The target was a signal transducing protein from Flavobacteriales, possibly a single domain of it: MGLIKIFSGKESIAKNLQTVIEKGNVTVIQRENKQNSGSAAIIELFIEEDDFMKVRDAIEDFKMNM

The starting binder was a nanobody (VHH): QVQLVESGGGLVQAGGSLRLSCAASGSSFSEYTMGWYRQAPGKQREVVATSLSEDFPLYADSVKGRFTISRDNDKNTVDLQMNNLKPEDTADYYCRAIRVSGSLDRYSYWGQGTQVTVSS

Structure prediction before any mutation:
Amino acid sequence: MGLIKIFSGKESIAKNLQTVIEKGNVTVIQRENKQNSGSAAIIELFIEEDDFMKVRDAIEDFKMNM
Amino acid sequence: QVQLVESGGGLVQAGGSLRLSCAASGSSFSEYTMGWYRQAPGKQREVVATSLSEDFPLYADSVKGRFTISRDNDKNTVDLQMNNLKPEDTADYYCRAIRVSGSLDRYSYWGQGTQVTVSS
């Protein structure tokens, strides 16, 4: 239950990254963060910290190809 | 760096209540996953409750319905309200802050702990 946030940003990017991570059989928790009613929605992605080392390379590769 | 200081521990009879508080120093508190963990003598440290954000709590099954985590990003605090306490809740309780940076480095910080003793 030690969850860590591995992404915060636009929904389109979050959906693509979540797909990449889930192909590695890692559960992703998604949350929309609206701090102001006038602000664009920001999507946050969380995973179990024990899963981080399994997916770190995939996340890094995703960020390098953005 | 983040420094965390817990308070609110003590001795309470079974069925009673306690409220733990964790004060954080440092910047970017809202970026951290905050959590309460506990460790009873001779046992491994276990997660009790996690606050992913002000409105996103998660709980261990053993405390659901009895404990409530809340955080205040303006005050840099995370609290644990513990109700209907049982002797098996006796432990040292620790506050934790964890995040991952943009460069994918993990940062994890622990408080020094506060002791909770629940007498039967």

Residues are numbered sequentially along each chain, without an antibody numbering scheme. All structures and binding effects described here were predictions drawn from modelled interfaces, not measurements.

The site combined strands with a helical surface. On the target's strands, Leu3, Ile4 and Phe46 offered nonpolar side chains, accompanied by the positively charged Lys5 and Arg31. The helical part presented Phe52 and Ile59 among the charged Glu49, Arg56 and Glu60. The nanobody's CDR1 and CDR2 loops met the strands and the N-terminal Met1, while CDR3 stretched from the target's Ile4 across the helical surface. Each variant carried one or two substitutions in the binder and was compared with the parent sequence, meaning the best design up to that point.

The first variant changed threonine 33 to leucine in CDR1 and arginine 96 to glutamine in CDR3. Predicted affinity fell, and the complex could not be modelled reliably. In the parent, Thr33 had rested against the target's Leu3 and hydrogen-bonded to its backbone, while Arg96 formed a salt bridge with the target's Glu49. Leucine lacks a hydroxyl and glutamine a charge, so either loss could have been responsible.

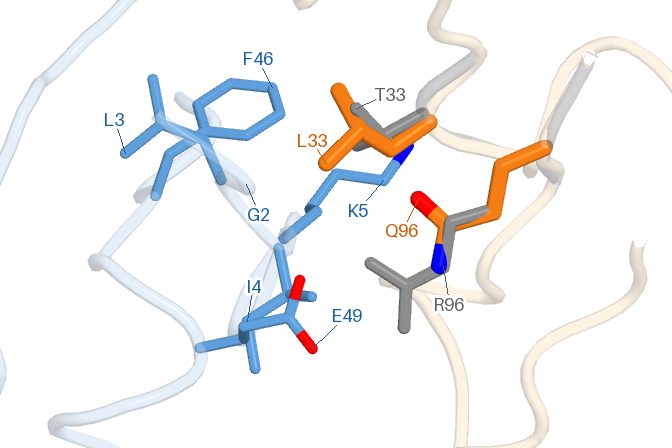
Threonine 33 to leucine and arginine 96 to glutamine, overlaid on the parent's pose near Leu3 and Glu49, with old side chains gray, new ones orange and target residues blue. Each close-up shows one of several predicted models, with close polar atoms joined by dashes; the discussion ignores those that don't recur across predictions.

Changing valine 100 to isoleucine in CDR3 left predicted affinity about level. Both side chains lay against the target's Ile4 and Phe52, although the binder's Arg106 lost its contact with that phenylalanine. The patch apparently accepted a slightly longer branched side chain without rewarding it.

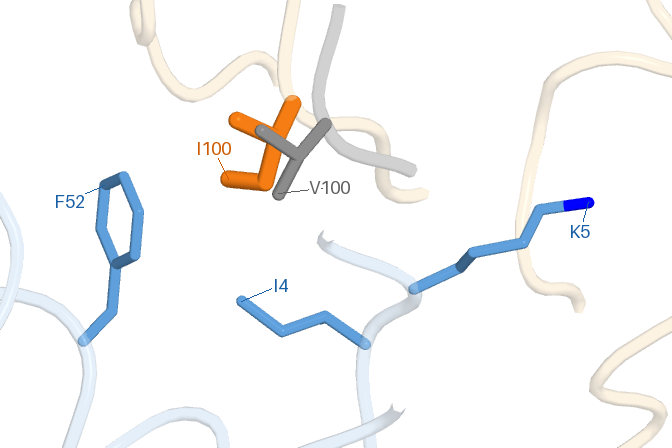
Valine 100 to isoleucine, with the target's Ile4, Lys5 and Phe52.

With tyrosine 59 to histidine in CDR2 and arginine 96 to tyrosine, the modelled interaction got weaker. No dependable pose emerged. Tyr59 had only grazed the target's Met1, so the loss of the salt bridge from Arg96 to the target's Glu49 was the likelier cause, though the pairing left that unproven.

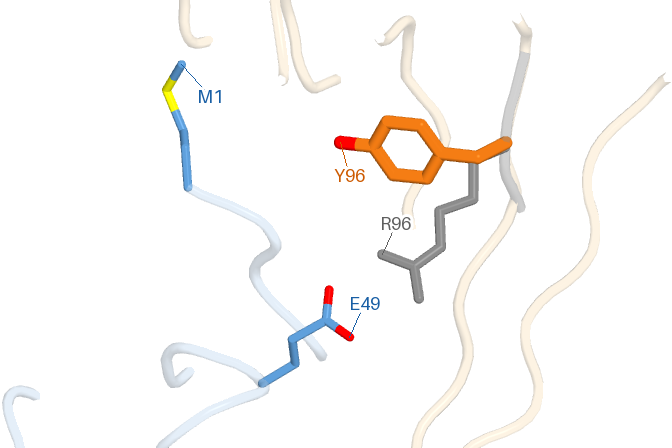
Arginine 96 to tyrosine, overlaid on the parent's pose, with the target's Met1 and Glu49.

Threonine 33 to valine, combined with leucine 52 to isoleucine in CDR2, lowered predicted affinity and left the binder's placement uncertain. Valine has nearly the shape of threonine but no hydroxyl to offer the backbone of the target's Leu3. Isoleucine moves the branch closer to the main chain, which might have disturbed the fit Leu52 had against the target's Leu3 and Phe46. The two effects could not be separated.

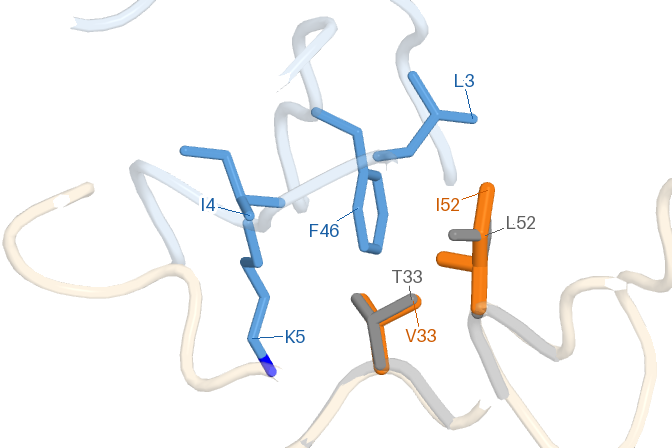
Leucine 52 to isoleucine and threonine 33 to valine, overlaid on the parent's pose near the target's Leu3 and Phe46.

When leucine 58 was changed to isoleucine in CDR2, the modelled interaction held steady. Leucine had covered the target's Met1 and Leu3, whereas isoleucine only brushed Leu3. The binder's Arg106 also shifted from the target's Phe52 to Glu49. Close packing at position 58 seemed to contribute little.

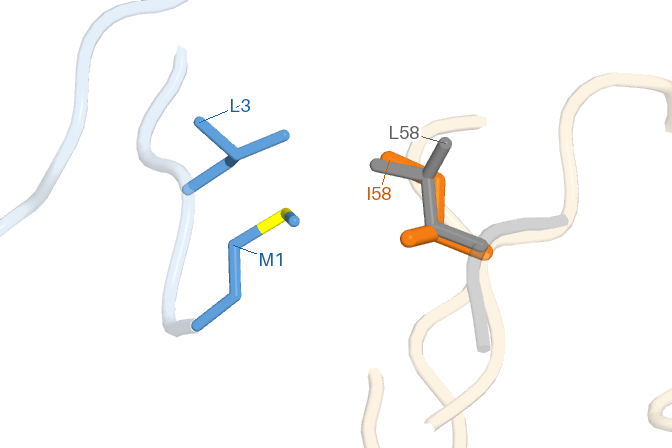
Leucine 58 to isoleucine, with the target's Met1 and Leu3.

The next variant paired serine 53 to lysine in CDR2 with valine 100 to alanine. Predicted affinity dropped, with no trustworthy model of the complex. Ser53 had hydrogen-bonded to the target's Arg31, and lysine would bring a like charge into that region. Alanine would cover less of the target's Ile4 and Phe52 than valine had. Either was a plausible penalty.

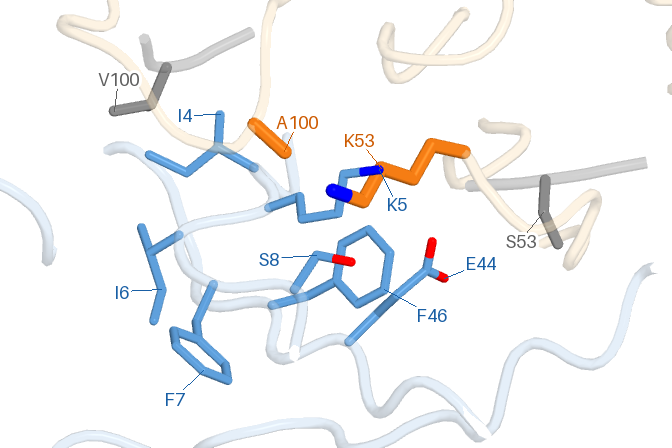
Valine 100 to alanine and serine 53 to lysine, overlaid on the parent's pose near the target's Ile4, Lys5, Glu44 and Phe46.

Leucine 58 to phenylalanine together with valine 100 to tyrosine weakened the modelled interaction. The parent's aliphatic side chains had met the target's Met1 and Leu3 from position 58, and its Ile4 and Phe52 from position 100. Rigid rings may have crowded either spot, but the predicted arrangement was too uncertain to show which.

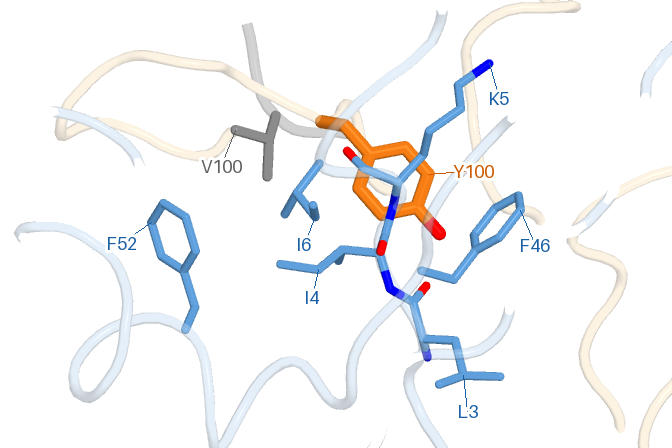
Valine 100 to tyrosine, overlaid on the parent's pose near the target's Ile4 and Phe52.

For threonine 33 to phenylalanine with leucine 52 to tryptophan, predicted affinity went down, and no credible complex was obtained. Both original residues had contacted the target's Leu3. Two large rings would have to share that space, and the threonine's hydrogen bond would be forfeited as well.

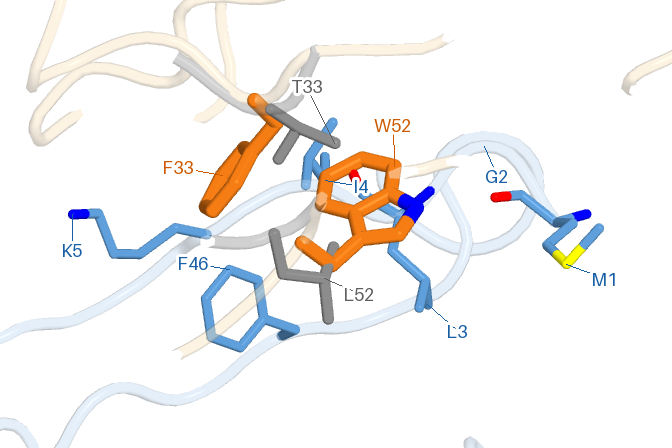
Leucine 52 to tryptophan and threonine 33 to phenylalanine, overlaid on the parent's pose near the target's Leu3 and Phe46.

Threonine 33 to tryptophan, made alone, gave a weaker modelled interaction and no reliable pose. A change at this position was therefore enough to unsettle the prediction. The indole probably could not reproduce the short hydrogen bond to the target's Leu3 backbone. Bulk may have added to the problem, although the earlier valine variant, with its accompanying substitution, had lost ground without being any larger.

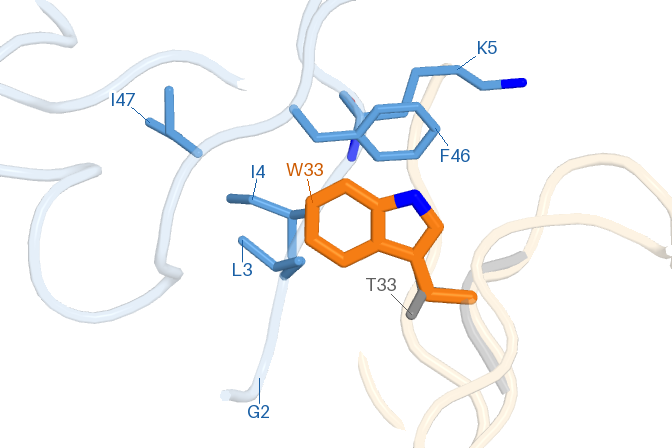
Threonine 33 to tryptophan, overlaid on the parent's pose near the target's Gly2, Leu3, Ile4 and Phe46.

Changing aspartate 55 to serine in CDR2 made little difference to predicted affinity. A salt bridge with the target's Arg31 gave way to a glancing contact. Charge pairs at a protein surface compete with water and can yield little net benefit, which may have been the case here. The starting design remained the parent.

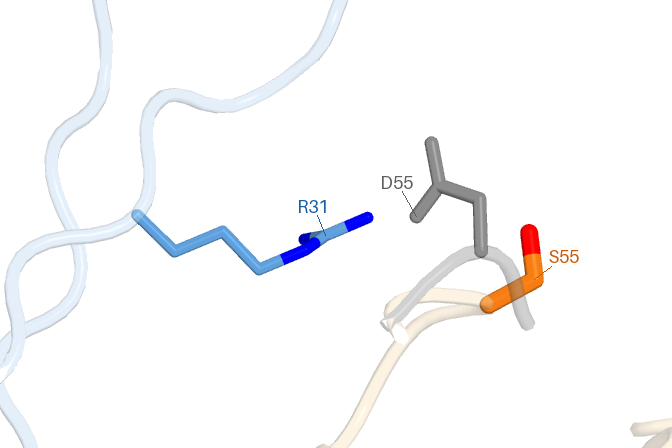
Aspartate 55 to serine, with the target's Arg31.

Aspartate 55 to serine was then combined with isoleucine 98 to leucine in CDR3, and predicted affinity rose. Ser55 made no consistent contact with the target. Leu98 kept the isoleucine's contacts with the target's Ile4 and Glu49 and also reached Gly2. Elsewhere, the binder's Leu58 lost contact with the target's Leu3, and its Arg106 with the target's Phe52. Since the serine alone had been neutral, the gain probably came from leucine, whose more distant branch point may have suited the surface by Gly2. Both substitutions were carried into the new parent sequence.

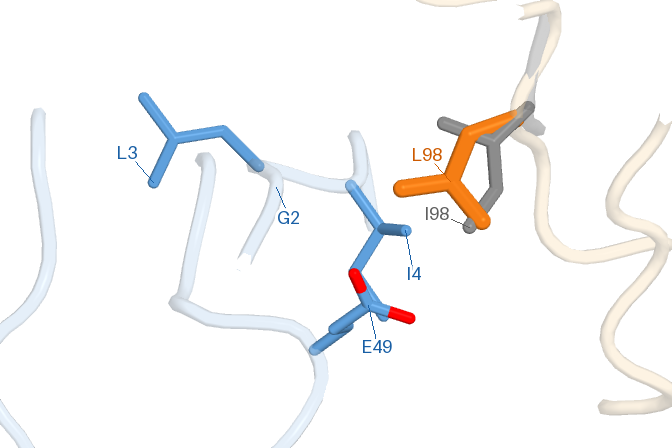
Isoleucine 98 to leucine, with the target's Gly2, Leu3, Ile4 and Glu49.

The modelled interaction got weaker when arginine 106 in CDR3 was changed to histidine. In the current parent, Arg106 formed a salt bridge with the target's Glu49, and histidine kept only a hydrogen bond to it. A shorter, mostly neutral side chain appeared to give up the charge attraction without supplying anything in exchange.

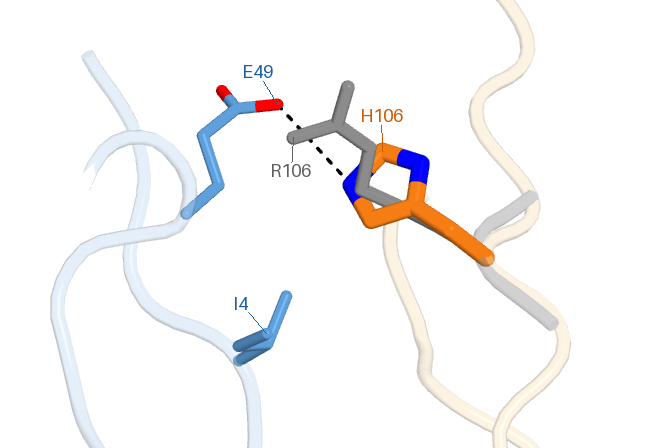
Arginine 106 to histidine, with the target's Ile4 and Glu49.

Phenylalanine 56 to tyrosine in CDR2 strengthened the modelled interaction. The ring still lay against the target's Arg31 and now met Lys34 too. Tyrosine keeps a flat face for the arginine while adding a polar tip, which plausibly suited these charged surroundings, although no new hydrogen bond was seen. This variant became the parent sequence.

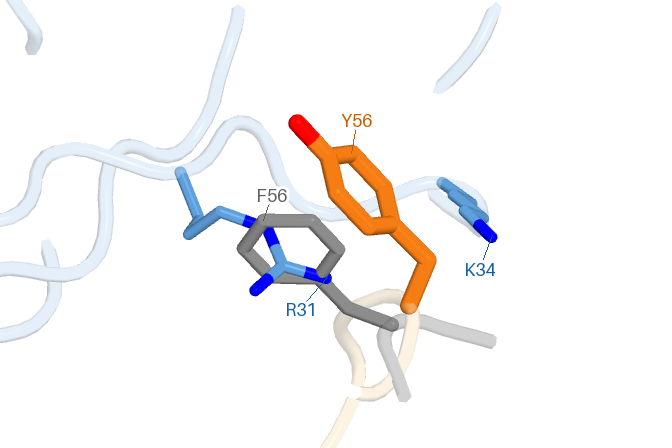
Phenylalanine 56 to tyrosine, with the target's Arg31 and Lys34.

With serine 55 to threonine and leucine 104 to phenylalanine in CDR3, predicted affinity fell. Ser55 had lightly touched the target's Glu32, and Thr55 gained a hydrogen bond to Arg31. Phe104 kept the leucine's contacts with the target's Phe52, Ile59 and Glu60, but lost both the packing and the backbone hydrogen bond with Arg56. The binder's neighbouring Ser103 lost its backbone hydrogen bond to that arginine as well. The ring may have displaced the loop from the helix, though neither substitution was tested alone.

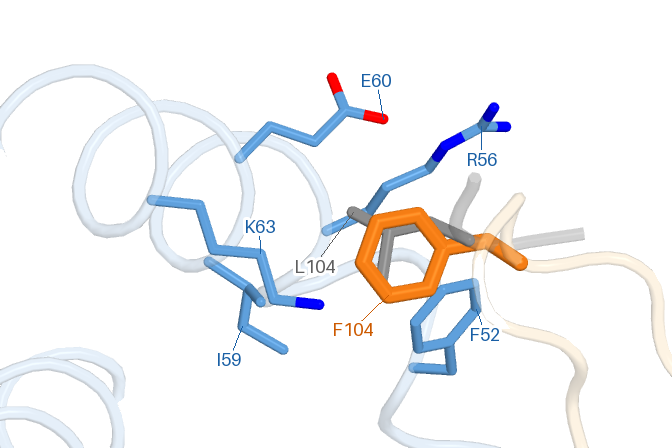
Leucine 104 to phenylalanine, with the target's Phe52, Arg56, Ile59, Glu60 and Lys63.

Changing leucine 52 to phenylalanine reduced predicted affinity. The ring retained the contacts with the target's Leu3 and Phe46 and added Arg31, while the binder's Glu54 gained a main-chain hydrogen bond with the target's Lys34. These contacts did not explain the decline, and a longer set of contacts was no guarantee of a better fit.

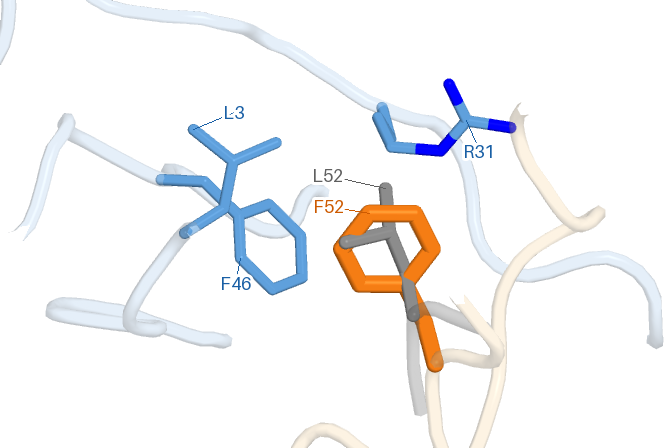
Leucine 52 to phenylalanine, with the target's Leu3, Arg31 and Phe46.

On changing threonine 33 to isoleucine, predicted affinity fell sharply, and the binder could not be placed with any assurance. Isoleucine keeps the branching of threonine and could in principle still lie against the target's Leu3. Its side chain cannot hydrogen-bond to that residue's backbone, which pointed to the hydroxyl as the important feature.

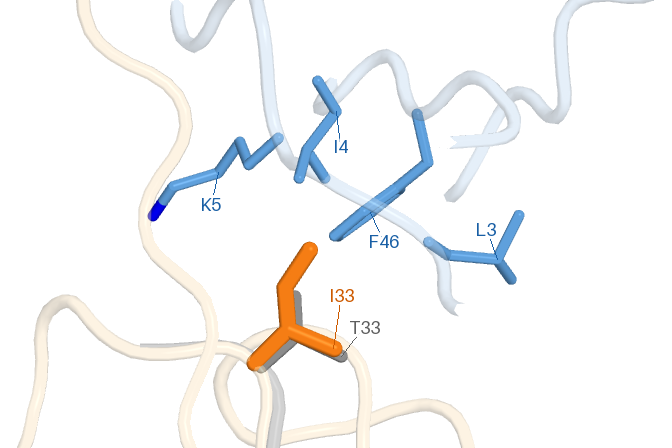
Threonine 33 to isoleucine, overlaid on the parent's pose near the target's Leu3, Ile4, Lys5 and Phe46.

Threonine 33 to methionine made the modelled interaction much weaker, again without a dependable pose. A flexible, unbranched side chain thus did no better at replacing the threonine. Every replacement tried here lacked its hydroxyl, and covering the backbone of the target's Leu3 without a hydrogen-bond partner was a likely common cost.

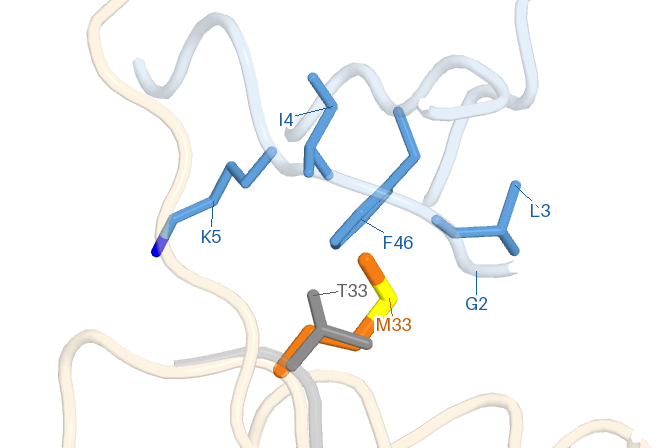
Threonine 33 to methionine, overlaid on the parent's pose near the target's Gly2, Leu3, Ile4 and Phe46.

When arginine 106 was changed to leucine, predicted affinity rose. The salt bridge with the target's Glu49 disappeared, and leucine settled against the target's Ile4 and Phe52, joining the binder's Leu98 and Val100 on that nonpolar patch. Glu49 still had a charged partner in the binder's Arg96. Unlike histidine, leucine seemed to repay the lost salt bridge with hydrophobic burial, and the substitution was kept.

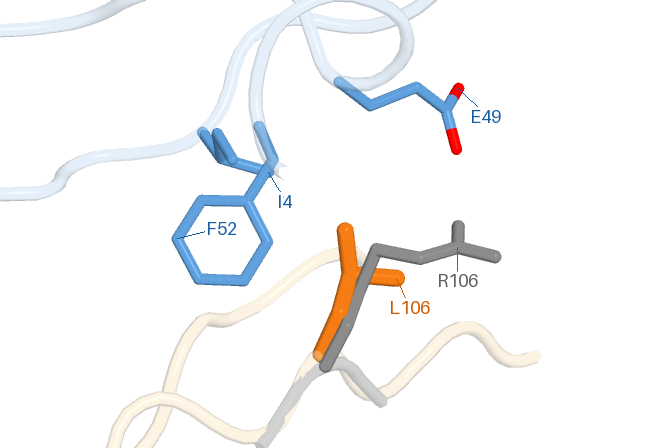
Arginine 106 to leucine, with the target's Ile4, Glu49 and Phe52.

This last variant was the best overall. It carried aspartate 55 to serine, phenylalanine 56 to tyrosine, isoleucine 98 to leucine and arginine 106 to leucine. Its predicted affinity was far higher than that of the starting design, although the interface was modelled with only moderate confidence.

The final sequence was: QVQLVESGGGLVQAGGSLRLSCAASGSSFSEYTMGWYRQAPGKQREVVATSLSESYPLYADSVKGRFTISRDNDKNTVDLQMNNLKPEDTADYYCRALRVSGSLDLYSYWGQGTQVTVSS

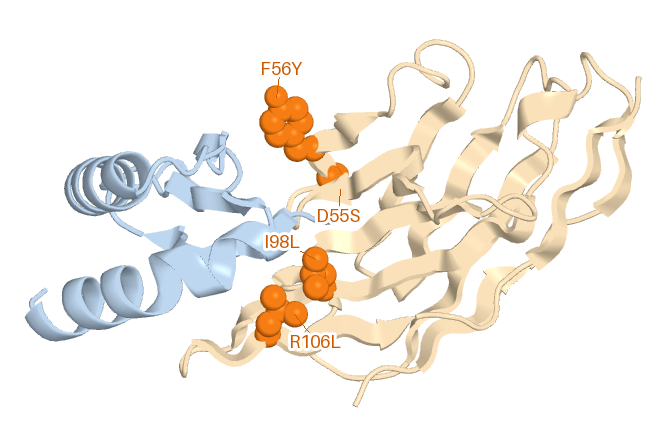
The whole final complex, with the target pale blue, the binder pale orange and the side chains that differ from the start shown as orange spheres.

Taken together, the predictions favored a small polar anchor beside a cluster of aliphatic side chains. The anchor was the binder's Thr33, hydrogen-bonded to the backbone of the target's Leu3. The cluster consisted of Leu98, Leu106 and either valine or isoleucine at binder position 100, covering the target's Ile4 and Phe52. Leucine was also favored at binder position 52, against the target's Leu3 and Phe46, and at 104, where the loop backbone bonded to the target's Arg56. Tyrosine was preferred to phenylalanine at binder position 56, beside the target's Arg31, although its contact with Lys34 did not persist in the final model.

Salt bridges differed in their apparent worth. The one from binder position 55 was dispensable, and the one from 106 was better exchanged for nonpolar packing. The binder's Arg96 seemed worth keeping opposite the target's Glu49, though it was only ever replaced alongside another residue, and the bridge from its Glu31 to the target's Lys5 went untested. The predictions argued most clearly against nonpolar replacements for Thr33. They also disfavored phenylalanine at binder position 52, histidine at 106 and, on the weaker evidence of paired substitutions, aromatic rings at 58, 100 and 104.